Our starting design is a 71-residue minibinder that lays its second strand along a strand of the target, a bacterial transposase IS200-like domain-containing protein. All structures and outcomes here are computed, so experiments might tell a different story about binding.

Here is the target: MANYRNGSHTVYDIKYHFVWITKYRYEVLKGDVAFRLRDLLRQGCDSQGIKILQGNIQPDHVYMLLSCPANLAPSEIMQNLKGKSSKLLQEEFPKLKKKYW

And here is the starting binder: ELRFYRVVIIMYIDPNEPPEEEPYFFLVYPDEYEDVKRIAREIAREYKEELDREYGRPIKVEFRIYKEPLR

Structure prediction before any mutation:
């Protein structure tokens, strides 16, 4: 039986806890920034076939529990999600482009 | 450049069994190691509070930090 991984159809997935910290621990993940980051992380996860089981955005860090395809390494997942979300977030909130984000 | 850490929460629930382990992955800059430790302590505290409540007795919880290769 092929292990189909498409949302709720997967039988074999790997669950990882991921934590991201803002640069210098600036408390920038608030209000509209936090809401938008949540959407960007959801989009990034969807595009990689990753299911978000739990998520929590604090002002200076992010917790995520993700169900991930077995062929994706945790470091690759984190670098993709952090890089893509950071790029798009900074485009929408230019103040984040300062050296402290 | 960026550092990849695996923080393992270690929970001694049953003294007759090996401890339970739960890994957390961090991608941070080198000067953010103290933040990793602080957050690891917060995570461990939350596990301990829940486990103490669940089992009705003190459960030992600790953590260890391992630097992992990015590739």
């Amino acid at each position: 039986m092929a292990n189909y991984r498409n949302g709720s159809h997967t039988v074999y997935d790997i669950k990882y806890h991921f934590v991201w910290i803002t640069k210098y621990r600036y408390e920038v993940l608030k209000g509209d920034v936090a809401f938008r980051l949540r959407d960007l992380l959801r989009q990034g996860c969807d595009s990689q076939g990753i299911k978000i089981l739990q998520g929590n955005i604090q002002p200076d860090h992010v917790y995520m529990l993700l169900s991930c395809p077995a062929n994706l390494a945790p470091s690759e997942i984190m670098q993709n999600l952090k890089g893509k979300s950071s790029k798009l977030l900074q485009e929408e909130f230019p103040k984040l482009k300062k050296k402290y984000w | 450049e960026l550092r990849f850490y695996r923080v393992v929460i270690i929970m001694y629930i049953d003294p007759n069994e090996p401890p339970e382990e739960e890994p957390y992955f961090f991608l941070v800059y080198p000067d953010e190691y103290e933040d990793v430790k602080r957050i690891a302590r917060e995570i461990a505290r939350e596990y301990k509070e829940e486990l103490d409540r669940e089992y009705g007795r003190p459960i030992k919880v600790e953590f260890r930090i391992y630097k992992e290769p990015l590739r």

The binder's F25 makes backbone hydrogen bonds with target H17 and V19, while its ring rests against target Y16, F18 and P74. Nearby, binder F4 and L27 lean on the target helix that runs through P74, S75, M78, Q79 and K82. On the other face of the paired strands, binder F26 covers target V19, and binder V28 and I39 meet target I21. Binder D35 adds a salt bridge to target R25.

We begin with two swaps in the binder, L27K and D35K, which together score far below the start. The model cannot place this variant with confidence, so we can only reason from the old contacts. L27 lay against target M78, Q79 and K82, and D35 paired with target R25. Each lysine would bring positive charge close to positive charge, and either could be responsible.

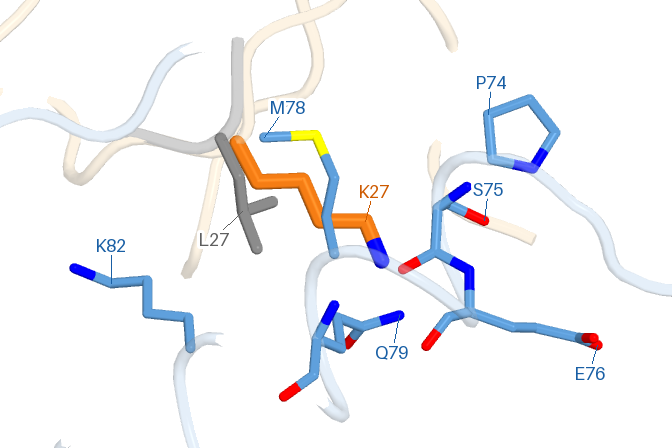
L27K, laid onto the earlier pose near target M78, Q79 and K82, with the old side chain gray, the new one orange and target residues blue. Each close-up shows one of several predicted models, with close polar atoms joined by dashes; the description keeps to bonds found in a majority of the models.

Round two tries F4Y with L27Y and also lands far below the start, with no reliable placement. Both original side chains touched target M78. Two tyrosines may bring more bulk and polarity than this stretch of helix accommodates.

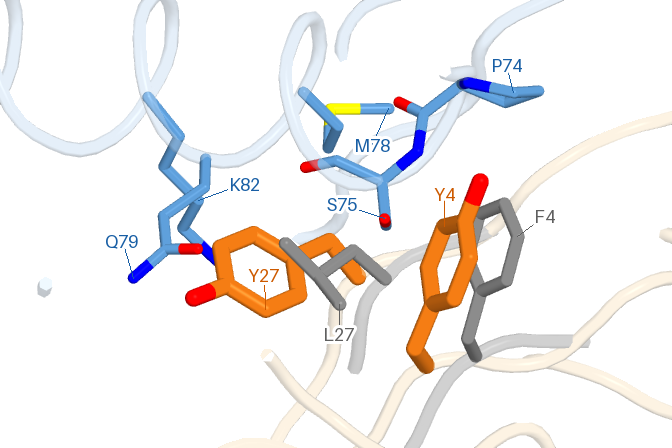
L27Y and F4Y beside target P74, S75, M78, Q79 and K82.

Next come F4W and I39Y, and the score is far below the start. Binder F4 sat against target P74, S75 and M78, and binder I39 against target I21. Both swaps add size, so crowding is plausible, but the pose is too uncertain to show it.

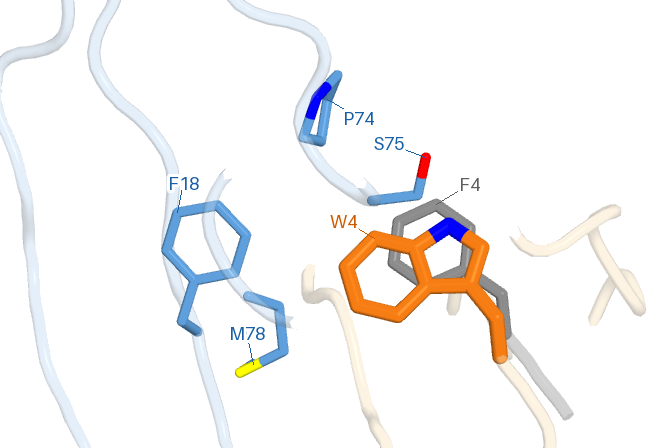
F4W near target F18, P74, S75 and M78.

In round four, E22G and Y29G score below the start, again without a dependable pose. Glycines remove the side chains behind binder E22's hydrogen bond to target H17 and binder Y29's contact with target K23. They may also loosen the backbone.

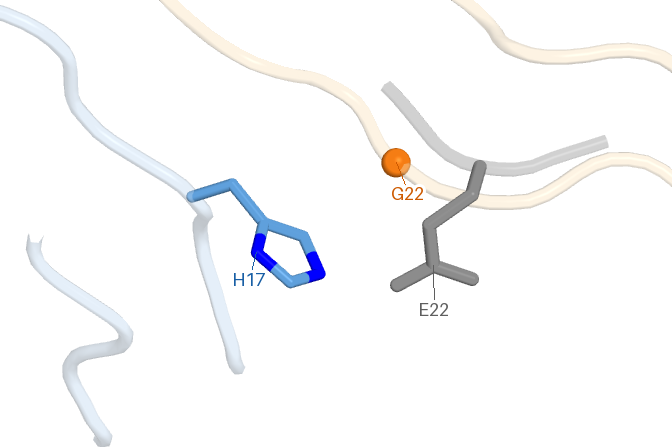
E22G, laid onto the earlier pose, beside target H17.

Round five combines F4L with P23W, scores above the start and becomes the running best. Leucine keeps target S75 and M78 but gives up P74. Binder P23 only grazed target H17, whereas W23 forms a backbone hydrogen bond with it and rests against target Y16. Proline has no amide hydrogen to donate, so replacing it plausibly extends the strand pairing. The gain belongs to the pair, and it comes despite a few lost contacts, including binder E32's hydrogen bond to the backbone of target Y24.

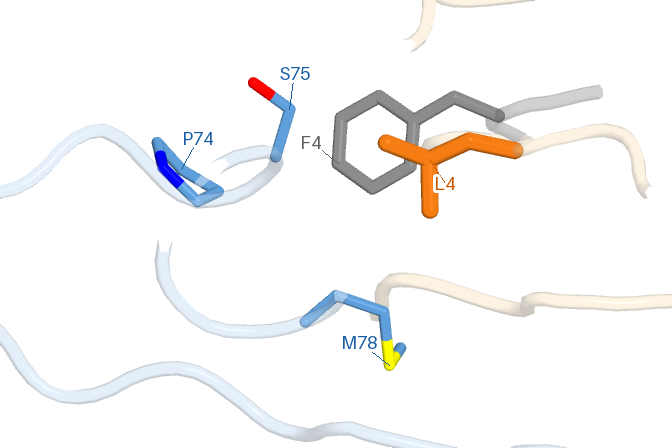
F4L beside target P74, S75 and M78.

On that design, F26I scores above the running best and is carried forward. Isoleucine covers target V19 just as phenylalanine did, and binder Y29 picks up target T22. Side chains branched close to the backbone favor strands, which may explain why this one suits the position.

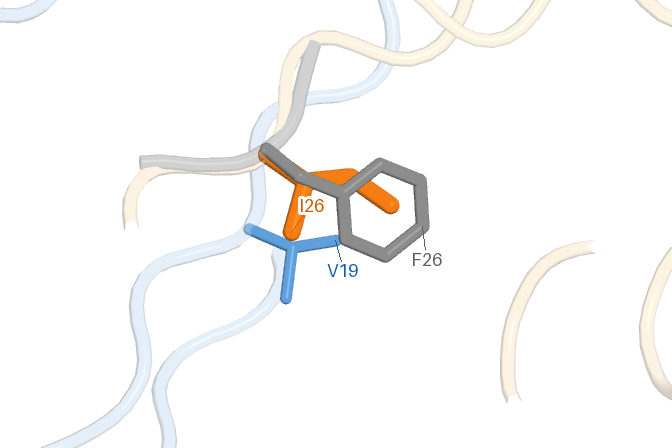
F26I next to target V19.

Round seven, I13V with L27A, falls below the running best. Binder position 13 has no lasting target contact with either residue. Alanine at 27 keeps leucine's backbone bonds to target V19 and I21 and its contacts with W20 and M78, but no longer reaches K82. It may leave some space unfilled, though I13V could also matter within the binder's fold.

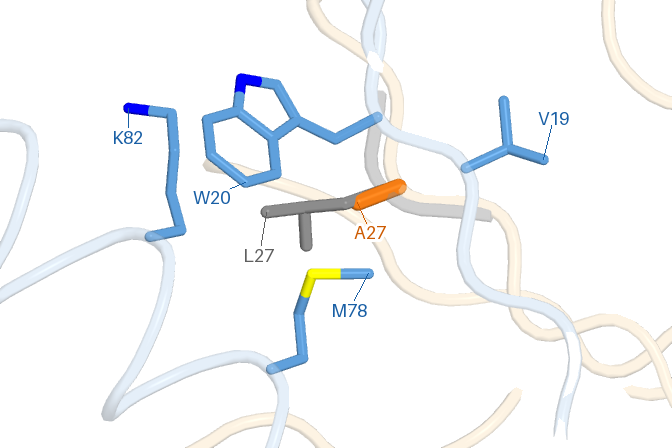
L27A among target V19, W20, M78 and K82.

Y47L, on its own, scores below the running best. This tyrosine in the binder's helix only brushed target H17, and leucine makes no consistent contact. So small a change at the interface does little to explain the drop.

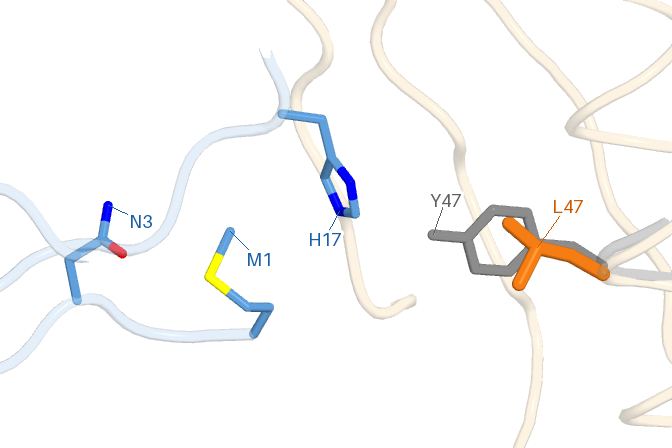
Y47L with target M1, N3 and H17.

Round nine pairs L2W with L27A, and this design scores above the running best and takes its place. Binder L2 had no regular partner, but W2 spreads across target M78, Q79 and K82. Binder A27 holds its backbone bonds and touches target W20, M78 and K82, while binder L70 lets go of Q79. Since L27A appeared in a lower-scoring pair earlier, a reasonable inference is that these swaps cooperate, with alanine leaving room for the large ring.

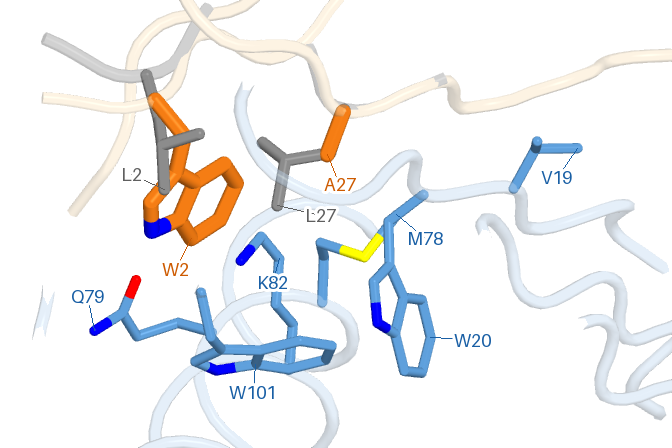
L27A and L2W with target W20, M78, Q79 and K82.

D35E scores about level with the running best, so we keep aspartate. The longer glutamate preserves the salt bridge to target R25 and lies against that side chain as well. Either acid seems to serve.

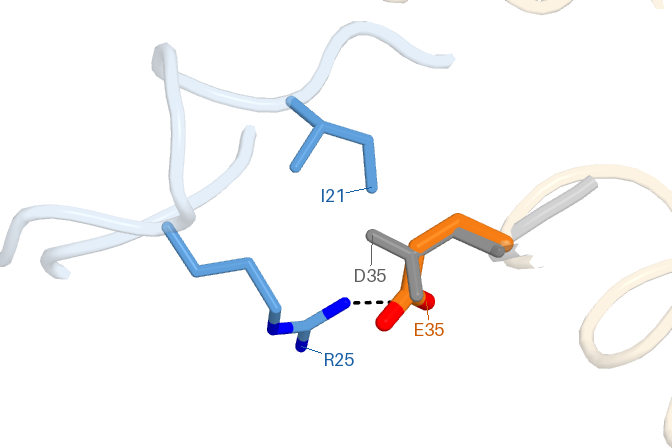
D35E near target I21 and R25.

With A27F in round eleven, the score drops far below the running best. Phenylalanine keeps alanine's partners, but the pose moves. Binder W2 leaves target M78 and Q79 for K23, and binder L4 loses M78 too. New contacts between binder Y29 and target Y24 do not make up for it. This single swap suggests that a big side chain at 27 competes with W2 for space.

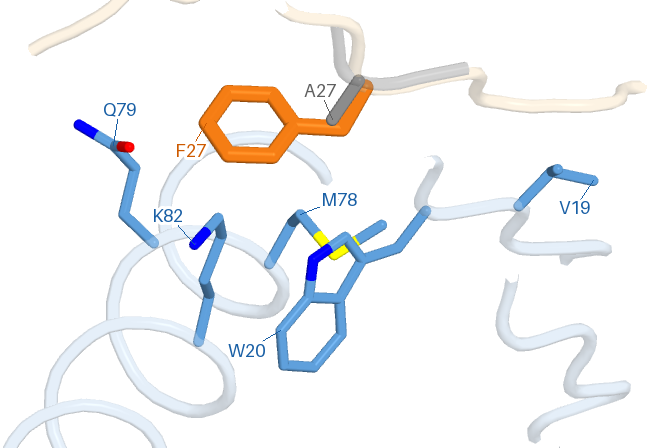
A27F among target W20, M78, Q79 and K82.

W23T and F25L together come in below the running best. Both keep their backbone bonds. Threonine still touches target Y16 but loses M1, and leucine still meets target Y16, F18 and P74. The smaller side chains may cover this surface less fully, though we cannot divide the loss between them.

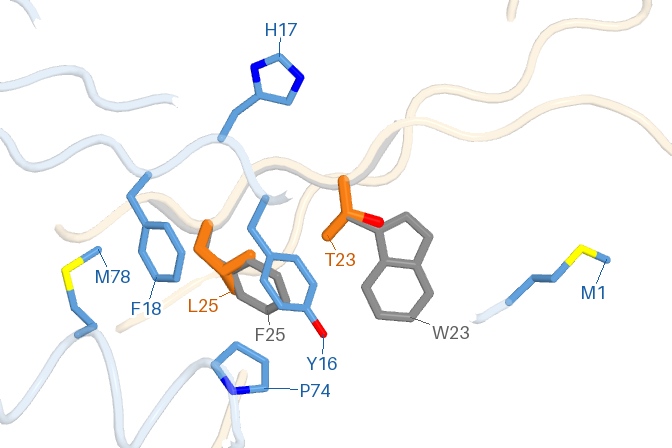
F25L and W23T with target M1, Y16, H17, F18 and P74.

Round thirteen brings I26Y and A27L, which score far below the running best. Tyrosine still contacts target V19, but the restored leucine lacks alanine's backbone bond to target I21. Binder W2 comes off target M78 and Q79, and binder E32's bond to the target Y24 backbone, regained in the running best, disappears. Crowding at 27 would fit, although the tyrosine may contribute.

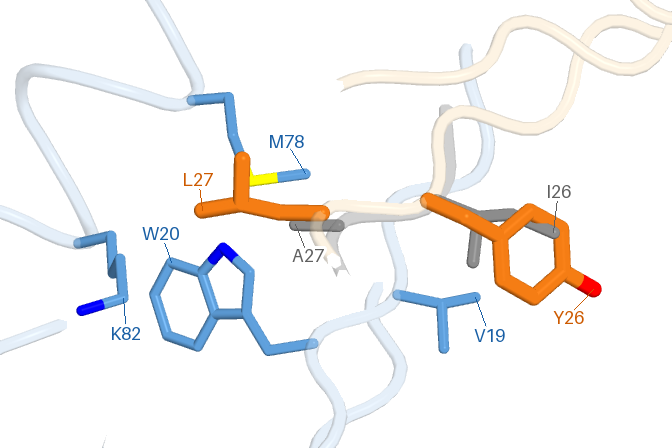
A27L and I26Y near target V19, W20, M78 and K82.

Reverting two positions, with W23P and A27L, puts the design far below the running best. Proline forfeits the backbone bond to target H17 and the contacts with M1 and Y16. Leucine keeps alanine's partners, yet binder W2 again trades target M78 and Q79 for K23. Both the strand pairing and the helix contact appear to suffer.

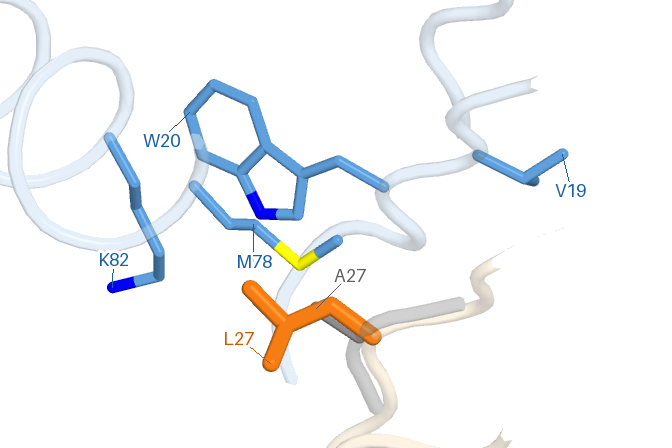
A27L beside target V19, W20, M78 and K82.

In round fifteen, F25I with Y29F scores about the same as the running best and is not kept. Isoleucine retains the backbone bonds and target Y16, F18 and P74. Without its hydroxyl, binder residue 29 loses a hydrogen bond to target K82, and it exchanges target T22 for W101 while staying on K23. Binder V28 loses target I21, while binder W23 gains target I14 and binder E68 gains target P74. These changes may simply balance.

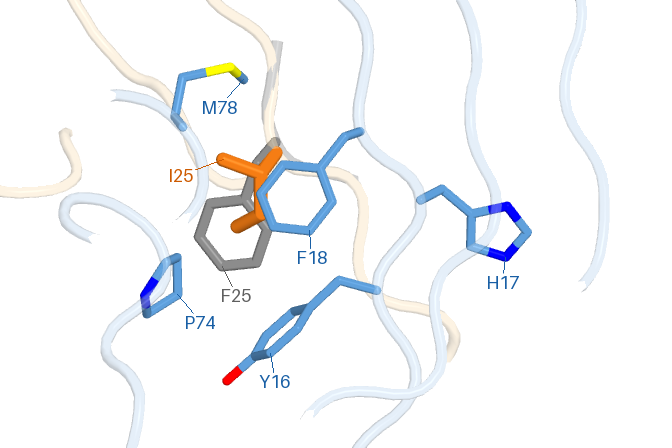
F25I with target Y16, H17, F18 and P74.

E22D plus A27L scores far below the running best. The shorter aspartate loses the hydrogen bond to target H17. Leucine holds alanine's contacts, but binder W2 departs from target M78 and Q79, and binder E32 loses its bond. W2 has now been displaced with leucine at 27 alongside different companion swaps, which strengthens the case for crowding.

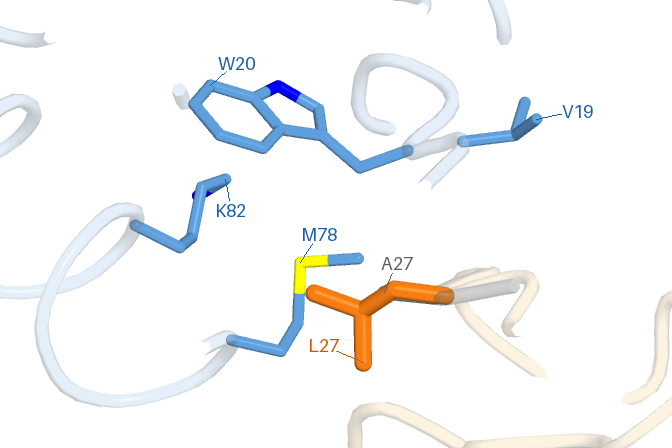
A27L near target V19, W20, M78 and K82.

Round seventeen tests F25E with E32Q and ends up far below the running best. Binder residue 32 moves its hydrogen bond from the backbone of target Y24 to that of T22. Glutamate at 25 keeps phenylalanine's partners, but places a charge against target Y16, F18 and P74. Shielding that charge from water is probably costly, although the swap is not tested alone.

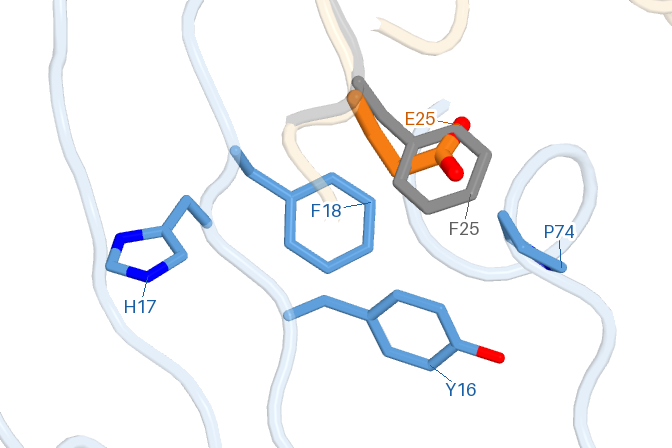
F25E against target Y16, H17, F18 and P74.

For F25H with R38V, the score is far below the running best. Valine has no stable target contact, and it removes a positive charge from beside target R25, which might have been expected to help. Histidine keeps phenylalanine's contacts, but its polar ring may suit that oily patch poorly. Binder R38 could also have a role that the contacts do not reveal.

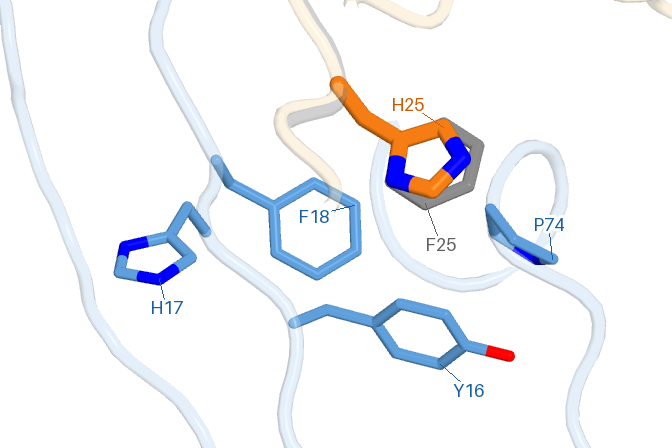
F25H against target Y16, H17, F18 and P74.

The best design overall is therefore the one from round nine. It carries L2W, F4L, P23W, F26I and L27A, scores far above the start, and has a confidently predicted interface.

Its sequence is: EWRLYRVVIIMYIDPNEPPEEEWYFIAVYPDEYEDVKRIAREIAREYKEELDREYGRPIKVEFRIYKEPLR

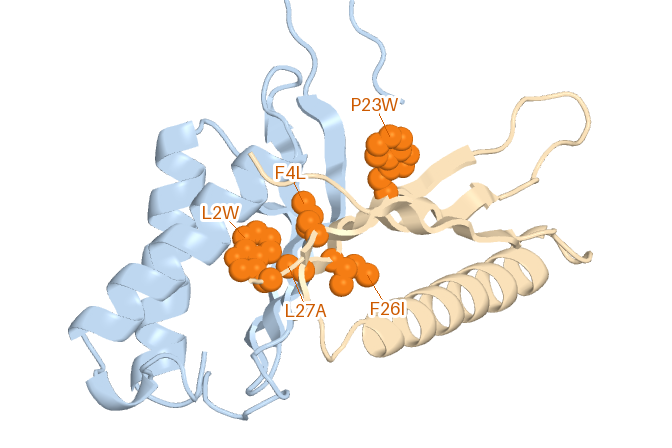
The whole final complex, with the target pale blue, the binder pale orange and the side chains that differ from the start as orange spheres.

So what does this target want? The predictions favor a binder strand whose positions 23, 25 and 27 pair with the backbone of target H17, V19 and I21. They favor tryptophan at 23, against target M1 and Y16, and a hydrophobic residue at 25, against target Y16, F18 and P74. Phenylalanine serves there and isoleucine appears tolerated, while the pair containing leucine scored lower. At 26, isoleucine is preferred to phenylalanine over target V19.

Along the target helix, the favored arrangement is tryptophan at binder position 2 over M78, Q79 and K82, with a small alanine at 27 and leucine at 4. Around the edges, the best design keeps binder E22 by target H17, an aromatic residue at 29 by target K23, an acid at 35 facing target R25, and its own Y47.

The predictions argue against bulk at 27 once W2 is present and, more tentatively because those swaps came in pairs, against proline at 23, polar or charged residues at 25, larger rings at 4, glycines at 22 and 29, and lysines facing the target's positive charges.